# A minibinder for a streptococcal amidase family protein

The target is an N-acetylmuramoyl-L-alanine amidase family protein from an unclassified Streptococcus. The sequence used here may represent a single domain.

Target sequence: MWYFHKADGSLATGWVKDGDTWYYLKDDGSMVTGWVKDGNVWYFLNSNGSMSTGWVKDGDTWYYLDPSGAMKENQWFEVSGKWYYVDSSGKLAVNTRVEGYLVNENGEWVS

The site comprises the target's strand residues Q75, W76, W83 and Y101 and its loop residues E99, G100, W109 and S111. The binder has 67 residues.

Starting binder: FIERLVATRDIDAVLAFLRANPEYRRRVAEITMRRLEAIRDSGDESEEVVELREQYVALMSAVLNLQ

Computed backbone of the complex, before any changes:
Amino acid sequence: MWYFHKADGSLATGWVKDGDTWYYLKDDGSMVTGWVKDGNVWYFLNSNGSMSTGWVKDGDTWYYLDPSGAMKENQWFEVSGKWYYVDSSGKLAVNTRVEGYLVNENGEWVS
Amino acid sequence: FIERLVATRDIDAVLAFLRANPEYRRRVAEITMRRLEAIRDSGDESEEVVELREQYVALMSAVLNLQ
Repeated sequence: MWYFHKADGSLATGWVKDGDTWYYLKDDGSMVTGWVKDGNVWYFLNSNGSMSTGWVKDGDTWYYLDPSGAMKENQWFEVSGKWYYVDSSGKLAVNTRVEGYLVNENGEWVS
Repeated sequence: FIERLVATRDIDAVLAFLRANPEYRRRVAEITMRRLEAIRDSGDESEEVVELREQYVALMSAVLNLQ
């Protein structure tokens, strides 16, 4: 179990920045890995506890975390010139039509 | 007309047009995507072109997510 301590020696909880990397600590000070919901926003913490940004695959499903770490949901968005759609659960639409727009196997809008 | 409307990058004007003319939503999206592709293909990384690209991305986002 991995813990952060504040400058005064007390146990840190919640969001903690160490260097350029964010971590999320439970109320008992233990580090979160995997999905966590903070307020109305989902975040993903990698196996080393670091906050993920960008594309994350969980099972057979892709999700996208913006630069703040927030999971995108129920929207179209652009990454590096390609357009994607994620549903209300954050799941990337693939090989389907969304509002008349066709997305391919990689979730990219093609027509 | 629609080409010129998209070229303004005026999100409020484009959305107002699309609310009154919803059948043109796909065409507006396609025209906007063509402009983004042209910017990408130009390879121009000047500050002016970067801002222009961001304006078209914002417009496309508004168009694709129009309720």

Nothing here is measured in an experiment: all structures and effects on binding are computed. Each candidate is made from the baseline, the best design so far, and compared with it.

## 1. Position 25

The first candidate changes R to S at position 25, in the binder's helix 3, and predicted affinity stays about the same. Neither the starting design nor the candidate can be placed reliably on the target, so there are no contacts to compare. The starting design remains the baseline.

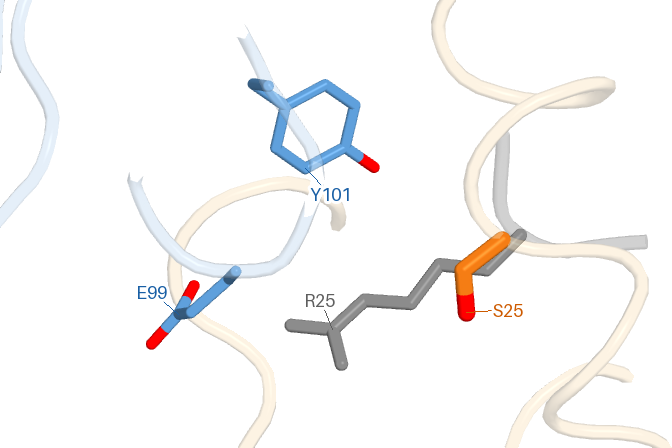
R to S at position 25, with the old side chain in gray, the new one in orange, and target residues E99 and Y101 in blue. Only one of the repeated predictions is pictured each time, with dashes for its possible hydrogen bonds; the text counts only contacts that most of the models share.

## 2. Position 60

With M to L at position 60, in helix 4, predicted affinity increases. The binder now takes up a defined position, with L60 resting against the target's W83 and W109. Tryptophan rings offer broad nonpolar faces, which plausibly suit leucine, although methionine is also hydrophobic and the contacts do not reveal why it does less well here. This candidate becomes the baseline.

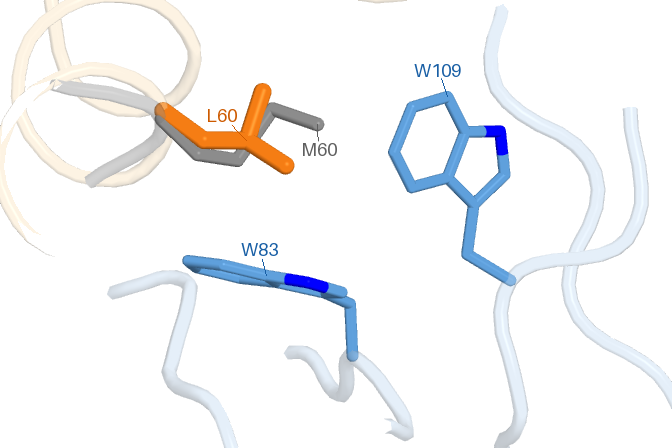
M to L at position 60, with target residues W83 and W109.

## 3. Positions 26, 29, 53 and 60

This candidate combines R to Y at position 26, A to S at 29, R to N at 53 and L to H at 60. It comes out far behind in the prediction.

In the baseline, R26 hydrogen-bonds to the target backbone at G100 and S111, A29 lies against target Y101, R53 forms a salt bridge with target E78, and L60 meets the tryptophans. The candidate has no dependable placement. Removing the arginines and making nonpolar contacts more polar could both contribute, but their effects cannot be separated. The baseline is kept.

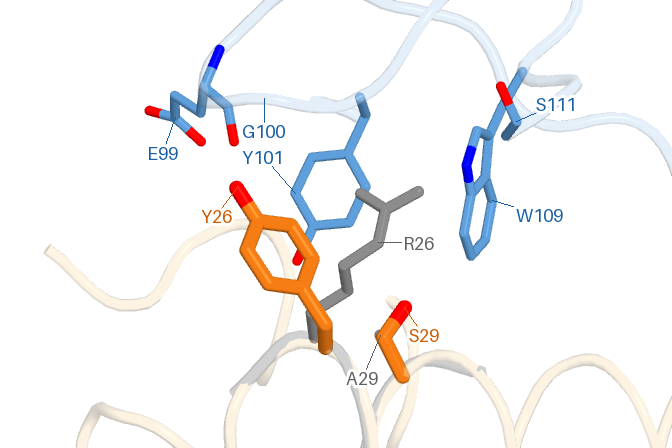
R to Y at position 26 and A to S at 29, overlaid on the baseline's pose, with target residues E99, G100, Y101, W109 and S111.

## 4. Position 26

R to S at position 26 is expected to reduce affinity. Where arginine reached the target backbone at G100 and S111, the serine candidate has no well-defined binding arrangement. Serine is probably too short to engage that surface. The baseline retains R26.

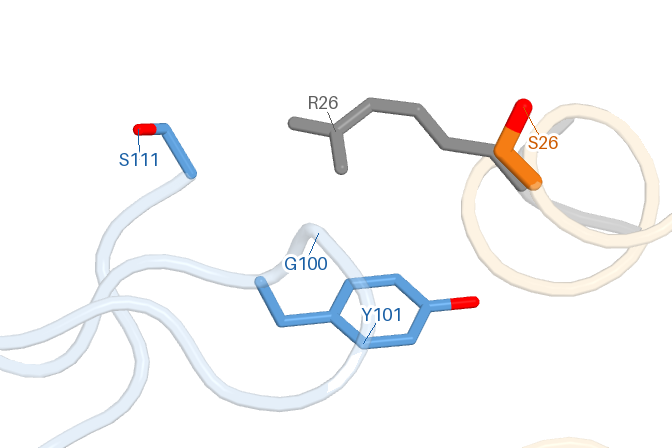
R to S at position 26, with target residues G100, Y101 and S111.

## 5. Position 33

After M to H at position 33, in helix 3, the modelled interaction gets stronger. Methionine touches the target's W83 and W109, whereas histidine keeps only W109. Its flat ring may pair better with that tryptophan than a flexible chain does, though the contacts alone do not explain the gain. H33 joins the baseline.

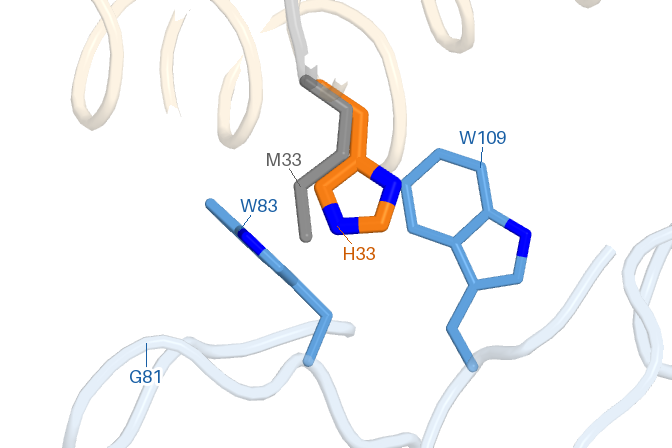
M to H at position 33, with target residues G81, W83 and W109.

## 6. Positions 17, 29, 41 and 60

The substitutions are F to Y at position 17, A to P at 29, D to E at 41 and L back to M at 60. Together they come out ahead in the prediction.

Binder residues 17 and 41 have no lasting contact with the target before or after. P29 keeps alanine's contact with target Y101 and adds W109, while M60 meets target W83 and W109 as leucine did. Elsewhere, backbone hydrogen bonds form from binder R25 to target Y101 and from binder L64 to target W76. The binder gives up R26's hydrogen bond to G100, L64's contact with W109 and N65's with Q75.

Proline often sits well against aromatic rings, but no single substitution can be credited for this rearrangement. All four are carried forward.

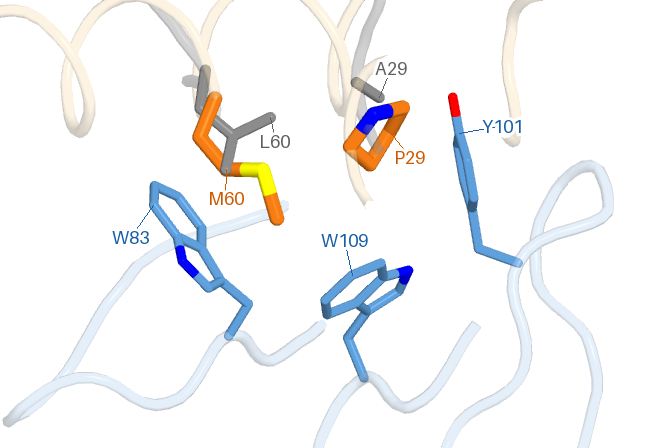
L to M at position 60 and A to P at 29, with target residues W83, Y101 and W109.

## 7. Positions 26, 29, 33 and 65

This candidate carries R to Y at position 26, P to I at 29, H to Y at 33 and N to A at 65. Predicted affinity decreases sharply.

Baseline R26 now sits near the target's like-charged R97, but any relief from replacing it is not enough to keep the binder reliably docked. Larger residues may disturb the fit of P29 and H33 against target W109, and alanine cannot reproduce N65's side-chain hydrogen bond to the backbone of target W76. The cause is not isolated, and the baseline stands.

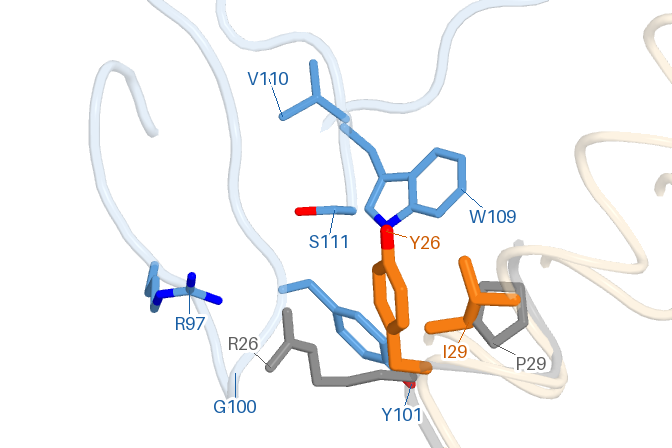
R to Y at position 26 and P to I at 29, overlaid on the baseline's pose, with target residues including R97, G100, Y101 and W109.

## 8. Positions 15 and 26

L to V at position 15 and R to I at 26 leave predicted affinity essentially unchanged. Residue 15, in helix 2, makes no persistent target contact in either form. I26 removes the positive charge near target R97 and settles against G100 and Y101. That exchange looks favorable, yet the pair brings no net gain and is not adopted.

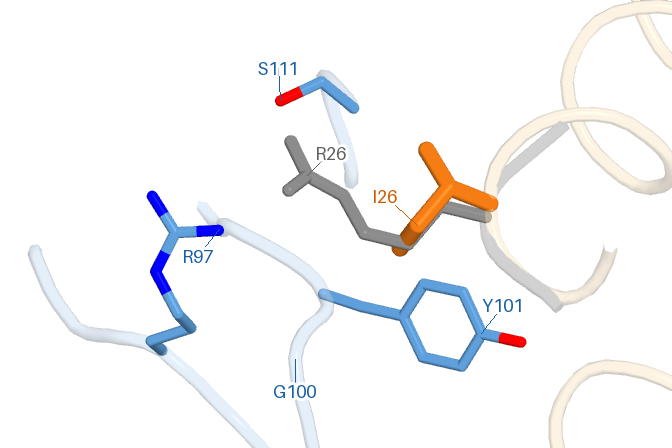
R to I at position 26, with target residues R97, G100, Y101 and S111.

## 9. Positions 1 and 26

Pairing F to D at position 1 with R to I at 26 is expected to enhance affinity. Isoleucine again replaces a likely repulsion from target R97 with a nonpolar contact on Y101. Binder residue 1, in a loop, has no stable contact either way, so the interface does not explain why this pair outperforms the previous one. Both substitutions enter the baseline.

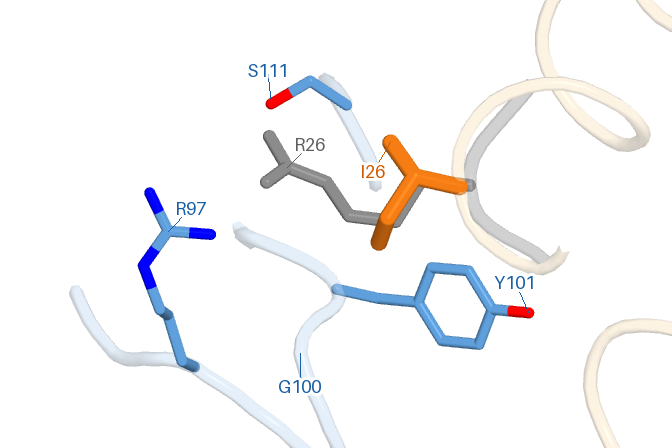
R to I at position 26, shown with the target's R97, G100, Y101 and S111.

## 10. Position 60

With M to F at position 60, the modelled interaction gets much weaker. Methionine fits against target W83 and W109, while the phenylalanine candidate finds no convincing placement. Since leucine also served here, the position seems to prefer an aliphatic chain to a broad, rigid ring. M60 stays.

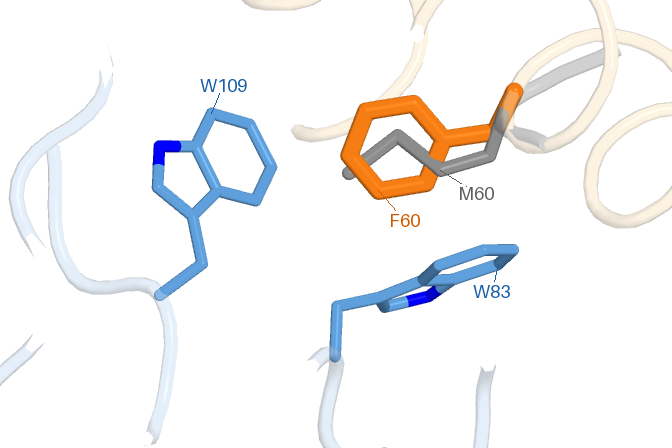
M to F at position 60, with target residues W83 and W109.

## 11. Positions 30, 57, 60 and 61

A candidate with E to R at position 30, V to Y at 57, M to F at 60 and S to T at 61 falls far behind in the prediction.

Binder residue 30 still only grazes target W109 and S111. Residues 57, 60 and 61 all remain against target W83, and F60 also meets W109. Target E78 gains contact with Y57 and a salt bridge with binder R40, but binder P29 loses W109.

Phenylalanine can therefore reach the tryptophans, though extra bulk on helix 4 may shift helix 3. It was harmful alone and is a likely contributor here. The baseline is unchanged.

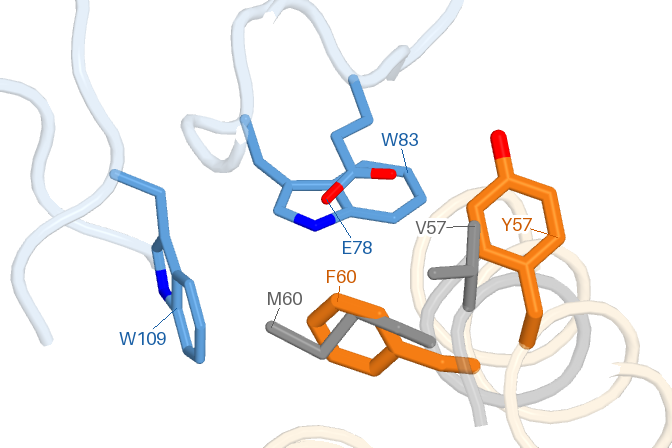
M to F at position 60 and V to Y at 57, with target residues E78, W83 and W109.

## 12. Position 29

Reverting P to A at position 29 makes little difference to predicted affinity. Alanine keeps target W109 but loses Y101. Meanwhile, binder R25 trades its backbone hydrogen bond to Y101 for packing against that residue and a hydrogen bond to the backbone of target E99. This adjustment may compensate for the smaller side chain. The baseline keeps proline.

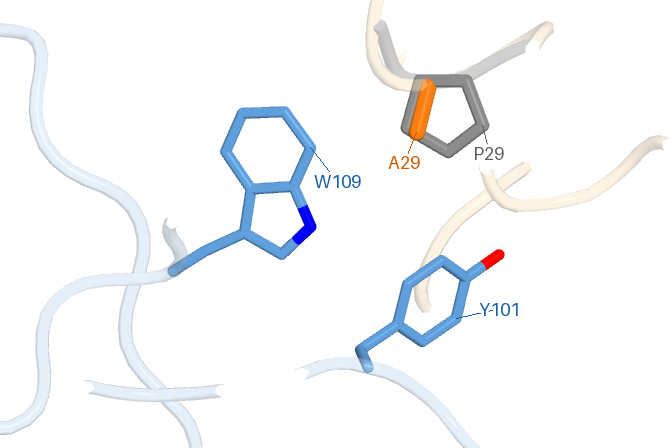
P to A at position 29, with target residues Y101 and W109.

## 13. Positions 25 and 57

R to Q at position 25 with V to E at 57 is expected to reduce affinity greatly. Q25 loses arginine's salt bridge with target E99, although it bonds to that residue's backbone, keeps the backbone hydrogen bond to Y101 and lies against Y101. E57 gives up valine's contact with target W83 and brings a negative charge near target E78. Both changes appear electrostatically unfavorable, and their shares of the loss are unknown. Neither is kept.

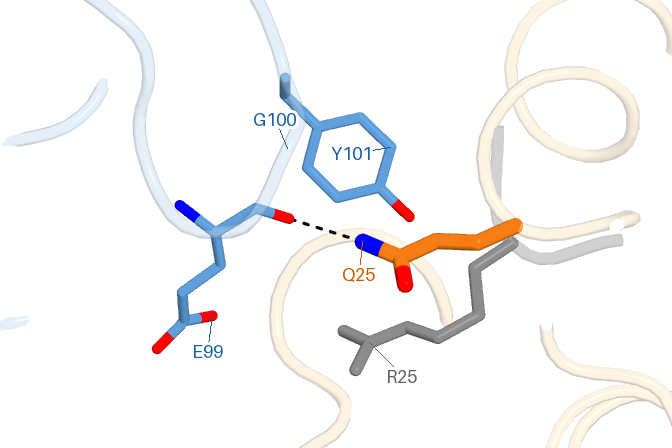
R to Q at position 25, with target residues E99, G100 and Y101.

## 14. Position 30

On its own, E to R at position 30 comes out about level with the baseline in the prediction. Glutamate just brushes target W109 and S111, and arginine makes fuller contact with W109 without evident benefit. This suggests a tolerant position and points to the helix 4 substitutions as the trouble in candidate 11. E30 is retained.

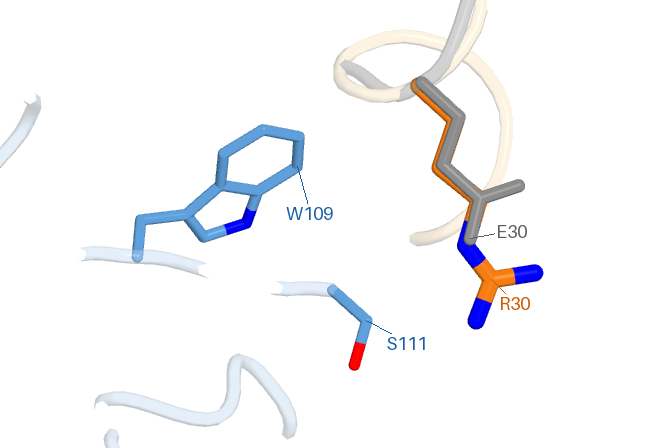
E to R at position 30, with target residues W109 and S111.

## 15. Position 65

After N to L at position 65, in helix 4, predicted affinity decreases steeply. Asparagine both rests against target W76 and hydrogen-bonds to its backbone. With leucine, the binder's placement becomes uncertain. Leucine is similar in size but has no side-chain amide, which suggests that the hydrogen bond helps anchor this end of the helix. N65 remains.

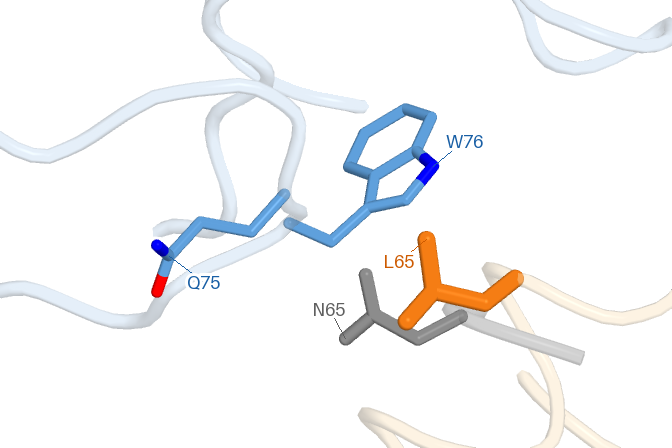
N to L at position 65, with target residues Q75 and W76.

## 16. Positions 25, 33, 60 and 64

This candidate has R to W at position 25, H to F at 33, M to E at 60 and L to W at 64. The modelled interaction becomes far weaker.

No reliable complex emerges. The substitutions remove the charge paired with target E99, alter the ring against W109 and put a carboxylate where methionine met W83 and W109. They also enlarge binder residue 64, whose leucine nestles among target W76, W83 and Y101. Any of these could contribute, and the baseline stands.

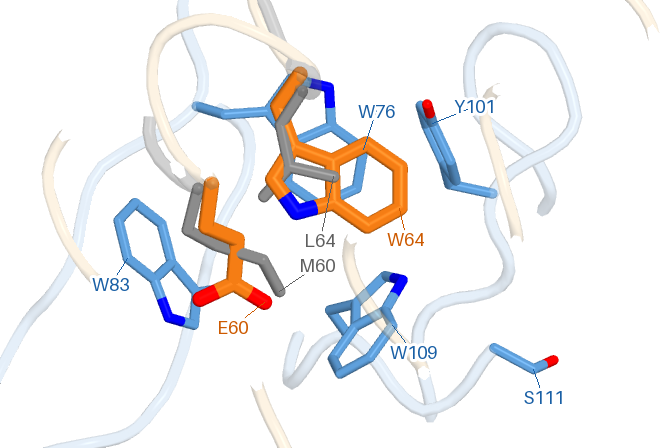
L to W at position 64 and M to E at 60, overlaid on the baseline's pose, with target residues W76, W83, Y101, W109 and S111.

## The resulting design and what the target favors

Candidate 9 is the best overall, far ahead of the start in the prediction and with a confidently modelled interface. It carries F to D at position 1, F to Y at 17, R to I at 26, A to P at 29, M to H at 33 and D to E at 41.

Final binder: DIERLVATRDIDAVLAYLRANPEYRIRVPEITHRRLEAIRESGDESEEVVELREQYVALMSAVLNLQ

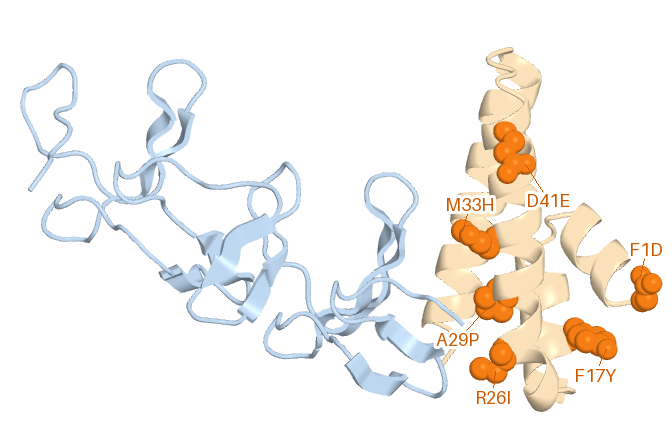
The final complex, with the target in pale blue, the binder in pale orange and side chains that differ from the start as orange spheres.

The predictions favor a binder that covers the target's aromatic residues with modestly sized side chains from helices 3 and 4. On helix 3, these are isoleucine at 26 against target Y101, proline or alanine at 29, and histidine at 33 against target W109. On helix 4, they favor methionine or leucine at 60 against target W83 and W109. Binder V57, S61 and L64 complete the cover of W83, with L64 also reaching W76 and Y101, though none of these was varied alone.

Polar contacts flank this core. The clearest preference is for asparagine at 65, bonded to the backbone of target W76. Arginine at 25 pairs with target E99, but its contribution to this interface is not isolated.

The predictions argue against serine at 26, phenylalanine at 60 and leucine at 65. Less certainly, because the evidence comes from combined substitutions, they also disfavor polar or charged residues at 60, an acidic residue at 57 near target E78, and large aromatic residues at 57 or 64.